Side-chain swaps in a minibinder against an Arm DNA-binding domain protein

The target was an Arm DNA-binding domain-containing protein from Sphingomonadaceae, and the sequence used may be just one domain of it. The binding site lay across its beta strands and nearby loops, a surface rich in arginine and lysine.

Target sequence: MQKALTNKTLEALKPQTKRYEVHDLHCPGMSVRVSAQGQKVFSVKFRYGLDQKRMKLGVFPRITLATAREKAQDILRQVDEGIDPTKRRRSPDMCGSACKRDPVSGVIGV

Starting design, a helical minibinder of 89 residues: GPLSEKEMREIIEDIVDDLFDILKLPEDGYDDIYNNLVERARRVAEKGIKDPKRILRIIATELKKNNYDTDIIDKIVQKQINKLDRILQ

Predicted structure:
């Protein structure tokens, strides 16, 4: 289902027996997902490399439609720039000891 | 024959929908679980596994790593396998 989303249409969305999505005509790739419990979650779908991925943008009405569109556009811009927006790690701590592996001296192969 | 990427993503979406609806899970983890399963399915296909039923059983194994009720996972995945039998005929 695809619509030109507005705050009014978002407020009118009712939970159904099954989860459903409404795709935003004005922000391709962004949708609102309505759970059977009535939670309304914005998400964006995109392709990164060979993977099709999605990211949660936030919950309506805690974030607004305008904010969701801005976040979606920023994520899609990062993807266009070759950045995977799902990766938040700076220097992952893979060692359980008191020291982090020094990334300069030893990259454990992938 | 093998499923298209879009068809496999639709099946995975149905699996995650059922998982979250049956277990009453908060939506907080929905997109992360979806992404993990899509990535797993893609990597399995890259290794040459094209049988969609075999891919779905591997997806069930991946889901079982998350401490969900395994009987529920098996029922959800078997439902999709049964749908495939109708579609691939």
């Amino acid at each position: 289902m695809q619509k030109a989303l507005t705050n009014k249409t978002l407020e009118a969305l009712k939970p159904q027996t099954k989860r459903y999505e409404v795709h935003d005509l004005h922000c391709p790739g962004m949708s609102v997902r309505v759970s059977a419990q009535g939670q309304k979650v914005f998400s964006v779908k995109f392709r990164y490399g060979l993977d099709q991925k999605r990211m949660k943008l936030g919950v309506f009405p805690r974030i607004t439609l305008a904010t969701a569109r801005e976040k979606a556009q920023d994520i899609l811009r990062q993807v266009d720039e070759g950045i995977d927006p799902t990766k938040r790690r700076r220097s992952p701590d893979m060692c359980g000891s008191a020291c982090k592996r020094d990334p300069v001296s030893g990259v454990i192969g992938v | 024959g093998p499923l298209s990427e879009k068809e496999m993503r639709e099946i995975i979406e149905d699996i995650v929908d059922d998982l979250f609806d049956i277990l009453k899970l908060p939506e907080d983890g929905y997109d992360d679980i979806y992404n993990n399963l899509v990535e797993r399915a893609r990597r399995v296909a890259e290794k040459g596994i094209k049988d969609p039923k075999r891919i779905l059983r591997i997806i069930a194994t991946e889901l079982k790593k998350n401490n969900y009720d395994t009987d529920i996972i098996d029922k959800i995945v078997q439902k999709q396998i049964n749908k495939l039998d109708r579609i691939l005929q």

Every structure and binding outcome here was computed rather than measured. Each trial made one or more swaps in the reference, meaning the best design up to that point.

Trial 1 made R42L in the binder's second helix. Against the target, this form was predicted to perform far worse than the reference. Binder Arg42 had lain against target Asp51 and formed a salt bridge with it, a pairing of opposite charges. Leucine offers no charge to a carboxylate, which probably explains why the variant could not be placed reliably on the target.

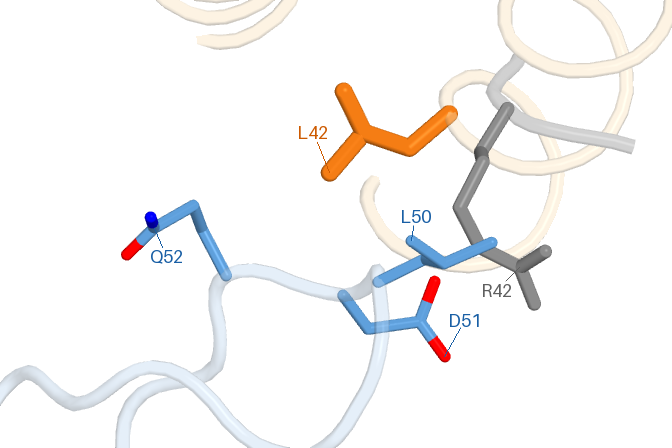
R42L is overlaid on the earlier pose near target Leu50, Asp51 and Gln52, with the old side chain gray, the new one orange and target residues blue. In every panel, a dashed line is a polar contact in that particular model; the text goes by what most predictions agree on, which may be fewer bonds.

Trial 2 evaluated F20Y in the first helix. This binder was predicted to bind more strongly than the reference. Phe20 had only grazed target Arg19, whereas tyrosine rested against it, and a ring tipped with a hydroxyl may better suit such a polar neighbor. Binder Asp18 also gained a salt bridge to target Lys18, although Arg19 lost a backbone hydrogen bond with binder Asp17 and its contact with binder Tyr30. F20Y was carried forward.

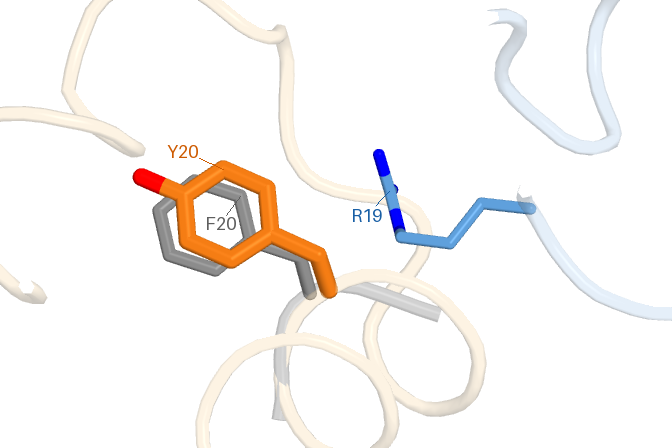
F20Y is shown beside target Arg19.

Trial 3 tried R42L on the new reference, and the prediction was a far looser binder. Here Arg42 had leaned on target Leu50 as well as pairing with Asp51. Leucine might seem a natural partner for Leu50, but no dependable binding arrangement emerged, again suggesting that the charge mattered.

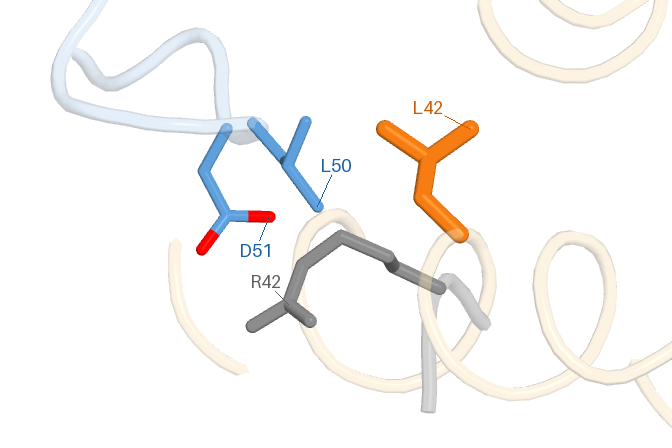
R42L is overlaid on the earlier pose beside target Leu50 and Asp51.

Trial 4 placed E27P in the second helix, and this form was expected to perform far worse than the reference. Glu27 had made salt bridges to target Arg19 and Arg33 while fitting against Ser35, Gln39 and Val41. The variant had no trustworthy pose. Proline removes the charge and restricts the backbone, and either could have contributed.

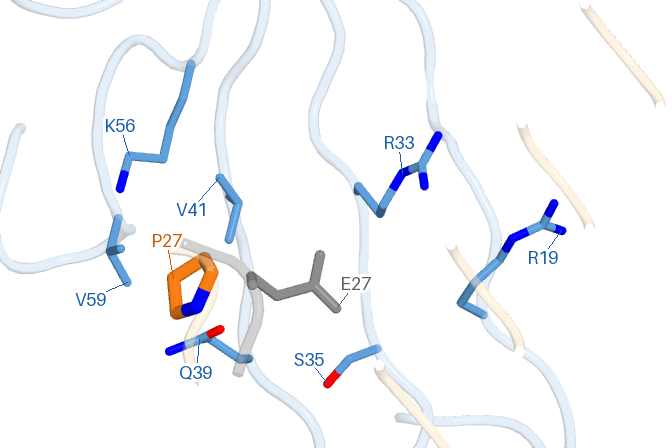
E27P is shown with target residues including Arg19, Arg33, Ser35, Gln39 and Val41.

Trial 5 evaluated N35D, also in the second helix. This binder was computed to bind far more weakly than the reference. Asn35 had touched target Lys53 and Arg54 and hydrogen-bonded to the Arg54 backbone, but with aspartate the binding mode became uncertain. An acid can look attractive beside basic residues, yet aspartate cannot donate a hydrogen bond to a backbone carbonyl as asparagine can, a plausible cause of the loss.

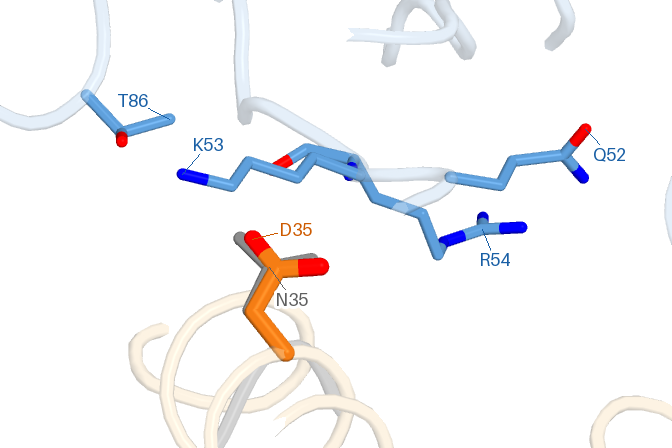
N35D is overlaid on the earlier pose near target Gln52, Lys53, Arg54 and Thr86.

Trial 6 made D18Y in the first helix, giving a binder modelled as looser than the reference. The salt bridge from Asp18 to target Lys18 gave way to a glancing tyrosine contact. Binder Tyr30 regained its contact with target Arg19, while binder Asn35 lost its packing against target Arg54. The ring appeared to be a poor exchange for the charge.

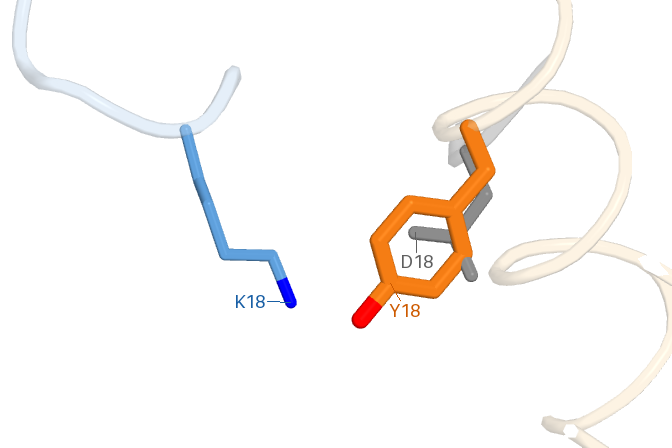
D18Y is shown beside target Lys18.

Trial 7 introduced E5M early in the first helix, and this form was predicted to perform worse than the reference. Glu5 had only brushed target Arg47 and Leu50, and methionine made no lasting contact. Such faint contacts do not explain the decline well.

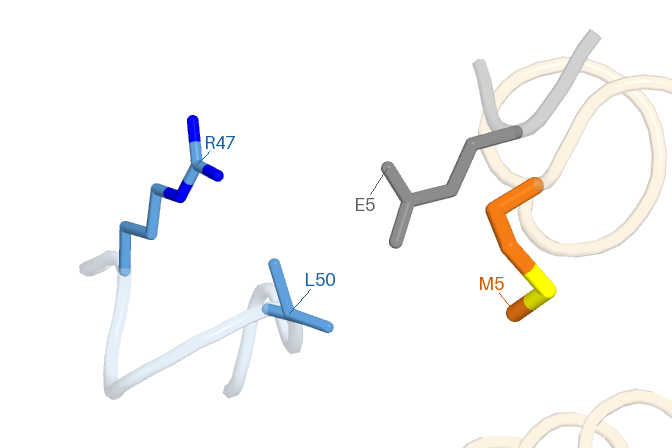
E5M is shown near target Arg47 and Leu50.

Trial 8 evaluated D17N in the first helix. This binder was expected to bind more strongly than the reference. The swap replaced an acid with a neutral amide of similar size, and both lay against target Arg19. Elsewhere, the salt bridge from binder Asp18 to target Lys18 disappeared, so the contacts leave the gain unexplained. D17N joined F20Y in the reference.

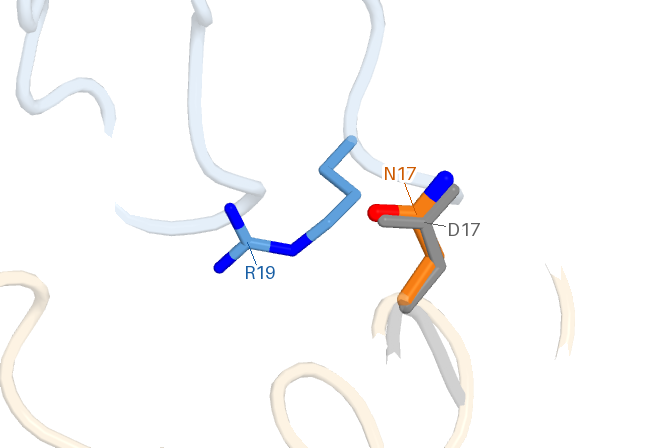
D17N is shown beside target Arg19.

Trial 9 combined G29Q, I33T, N36I and V38A in the second helix, and the prediction was a tighter binder than the reference. Positions 29, 33 and 36 had no persistent target contact before or after, and alanine gave up the light touch of Val38 on target Asp51 and Gln52. New hydrogen bonds appeared elsewhere, from binder Arg9 to target Gln52 and from binder Asp31 to target Ser43. The swaps may have adjusted how the helix sat, but none can be credited alone. All four were kept.

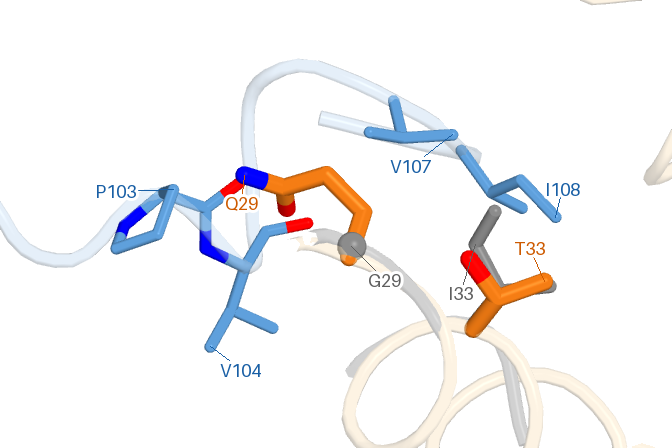
G29Q and I33T are shown with target Pro103, Val104, Val107 and Ile108.

Trial 10 made E27R. Against the target, this form was computed to perform far worse than the reference. It put a positive charge where glutamate had paired with target Arg19 and Arg33, and no reliable complex resulted. Arginine suits a helix far better than proline does, so the simplest reading of both swaps is that this position needed its acid.

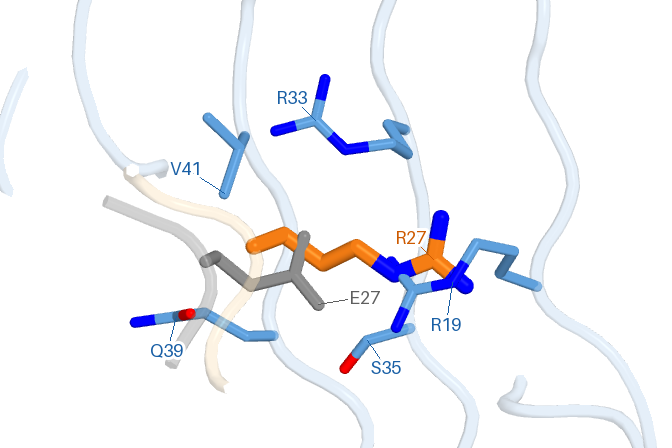
E27R is overlaid on the earlier pose among target Arg19, Arg33, Ser35, Gln39 and Val41.

Trial 11 evaluated Q29M. This binder was predicted to bind about as strongly as the reference. Neither side chain held a steady contact with the target, which may be why the swap was tolerated. The pose shifted, and binder Arg9 lost its hydrogen bond to target Gln52. Gln29 stayed in the reference.

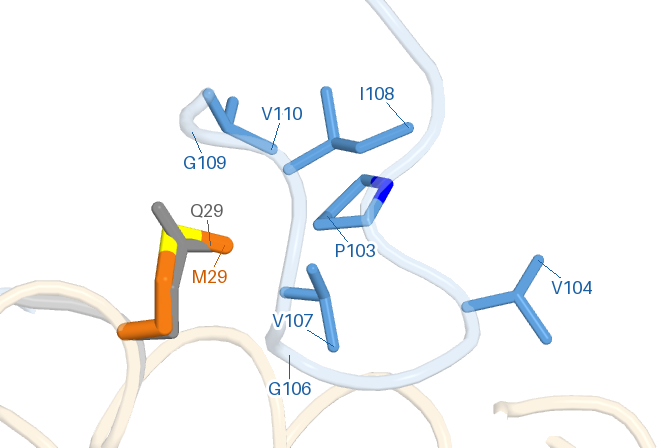
Q29M is shown near target Pro103, Val104 and Gly106 through Val110.

Trial 12 combined D18Y, K24H, Q29I and R42I, giving a binder modelled as far looser than the reference. It had no convincing placement. Binder Lys24, in a loop, had only skimmed target Gln37, and binder Gln29 had no regular partner, but Asp18 and Arg42 formed salt bridges in this reference to target Lys18 and Asp51, respectively. The earlier single swaps make those lost charges the likeliest causes, though this trial could not separate them.

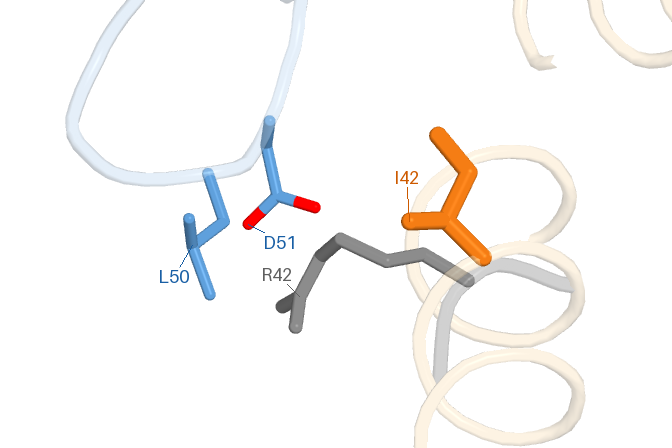
R42I is overlaid on the earlier pose beside target Leu50 and Asp51.

Trial 13 made N17H in the first helix, and this form was expected to perform far worse than the reference. Histidine lay against target Arg19 just as asparagine had, so the contacts do not account for the drop. Across the residues tried here, one possible reading is that small size mattered most and neutrality helped further.

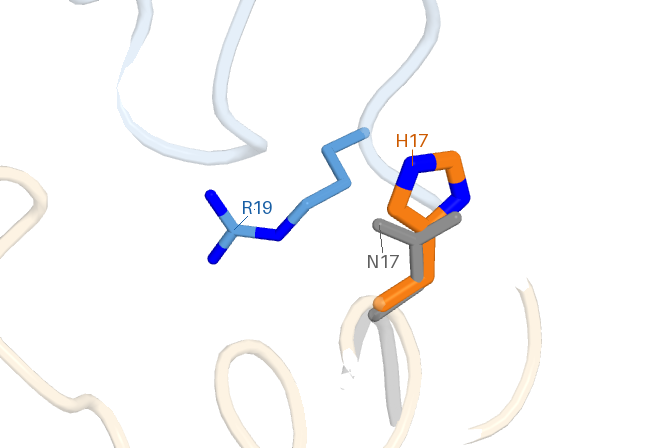
N17H is shown beside target Arg19.

Trial 14 evaluated E62L in the third helix. This binder was computed to bind about as strongly as the reference. Glu62 had made no lasting target contact, whereas leucine met target Met94 in a shifted pose. Binder Thr33 also reached Met94, and binder Asp32 paired with target Arg89 and touched Pro92, while binder Arg9 lost its hydrogen bond to target Gln52. The added contacts brought no clear benefit, and the swap was not kept.

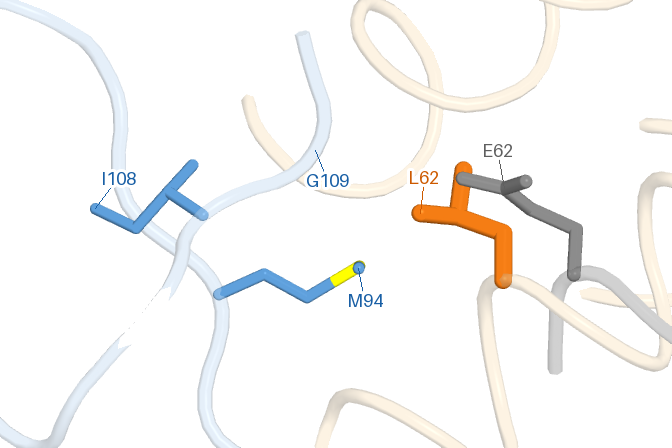
E62L is shown with target Met94, Ile108 and Gly109.

Trial 15 combined K24R in the loop with D28E, I36V and L37H in the second helix, and the prediction was a far looser binder than the reference. Its position on the target was unresolved. Binder Asp28 had formed a salt bridge with target Lys56, while Lys24 made only a marginal contact and Ile36 and Leu37 no steady one. A longer acid may have fitted poorly, or histidine may have disturbed the binder's own packing, but no swap was isolated.

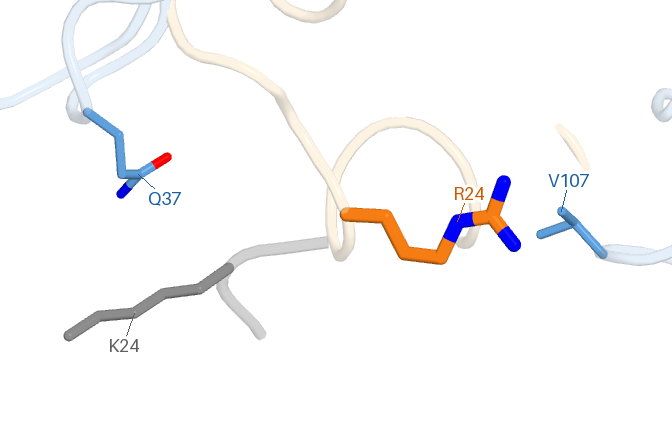
K24R is overlaid on the earlier pose near target Gln37 and Val107.

Trial 16 made Y30F, D31A and Y34R in the second helix and E62W in the third. This form was predicted to perform far worse than the reference and lacked a credible pose. Binder Asp31 had made salt bridges to target Arg33 and Arg54 and a hydrogen bond to Ser43. Binder Tyr30 had rested on target Arg19 and Arg33, and binder Tyr34 on Arg54. Removing the acid while adding a positive charge plausibly spoiled the match to these arginines, although each swap's share is unknown.

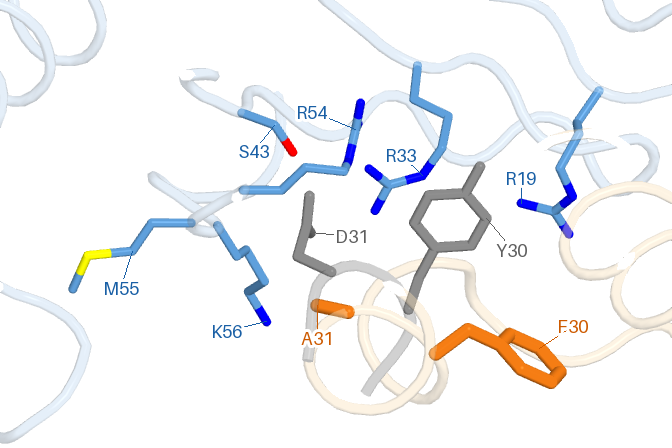
D31A and Y30F are overlaid on the earlier pose among target Arg19, Arg33, Ser43, Arg54, Met55 and Lys56.

Trial 17 evaluated Y20R and D21W in the first helix with D28M and L37F in the second. This binder was expected to bind far more weakly than the reference and could not be positioned with confidence. Binder Asp21 had held target Arg19 through a salt bridge and a hydrogen bond to its backbone, and binder Tyr20 had lightly touched the same arginine. Binder Asp28 had paired with target Lys56. Losing both acids and bringing arginine near arginine probably hurt, but the effects were not separated.

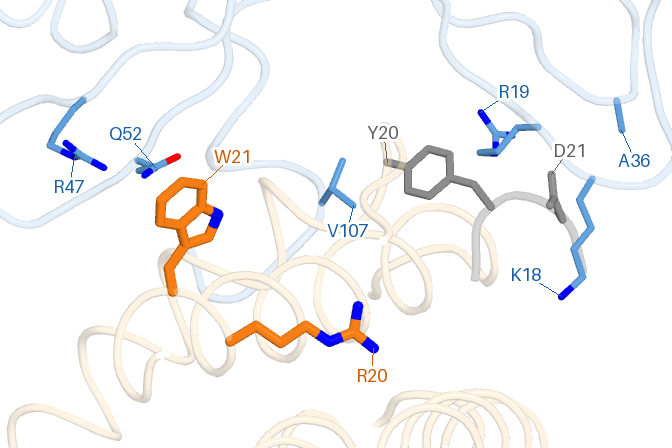
D21W and Y20R are overlaid on the earlier pose with target residues including Lys18, Arg19 and Ala36.

Trial 18 made Y30W in the second helix, giving a binder modelled as far looser than the reference. Tryptophan kept tyrosine's contacts with target Arg19 and Arg33 and also reached Arg54. Binder Glu13 gained a salt bridge to Arg54, while binder Arg9 lost its hydrogen bond to target Gln52. These contacts do not explain so large a decline, though the bulkier ring may have fitted awkwardly.

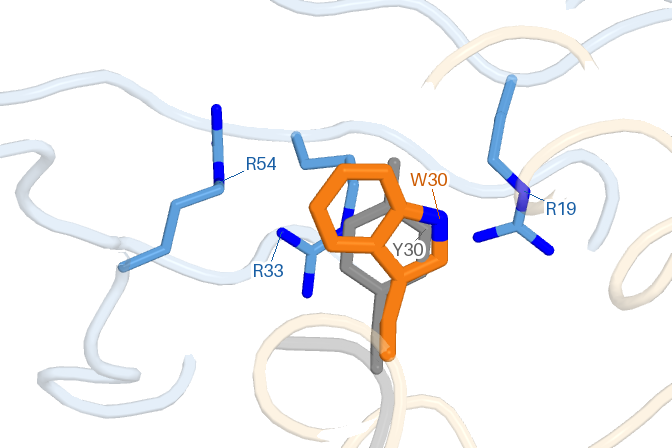
Y30W is shown among target Arg19, Arg33 and Arg54.

The best design overall came from trial 9 and carried D17N, F20Y, G29Q, I33T, N36I and V38A. It was predicted to be far better than the start, with a confidently modelled interface.

Final sequence: GPLSEKEMREIIEDIVNDLYDILKLPEDQYDDTYNILAERARRVAEKGIKDPKRILRIIATELKKNNYDTDIIDKIVQKQINKLDRILQ

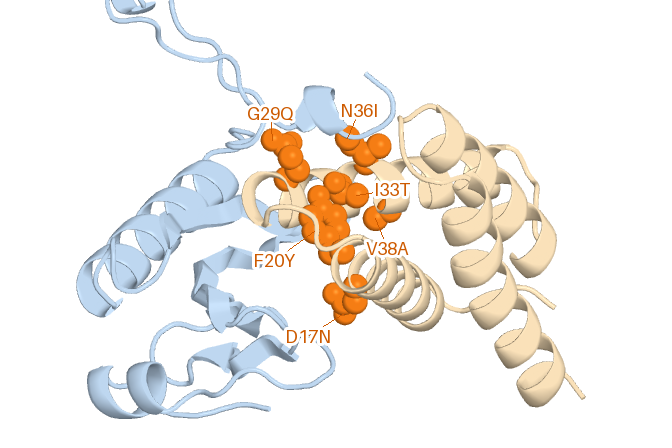
The final complex is shown with the target pale blue, the binder pale orange and the side chains that differ from the start as orange spheres.

For this target, the predictions favored a binder that met the basic surface with well-placed acids. The clearest case was binder Glu27, against target Arg19 and Arg33, followed by binder Asp18 near target Lys18. The binder's Asp21, Asp28 and Asp31 also made salt bridges, but were changed only alongside other residues. Further along the second helix, the predictions favored an amide at position 35 for the target's Arg54 backbone and arginine at 42 for its Asp51. Around target Arg19, they preferred asparagine at binder position 17 and tyrosines at 20 and 30, while positions 29 and 62 tolerated a hydrophobic swap. They argued against removing or reversing paired charges, turning Asn35 into an acid, and enlarging the side chains at 17 or 30, even where a larger residue added contacts.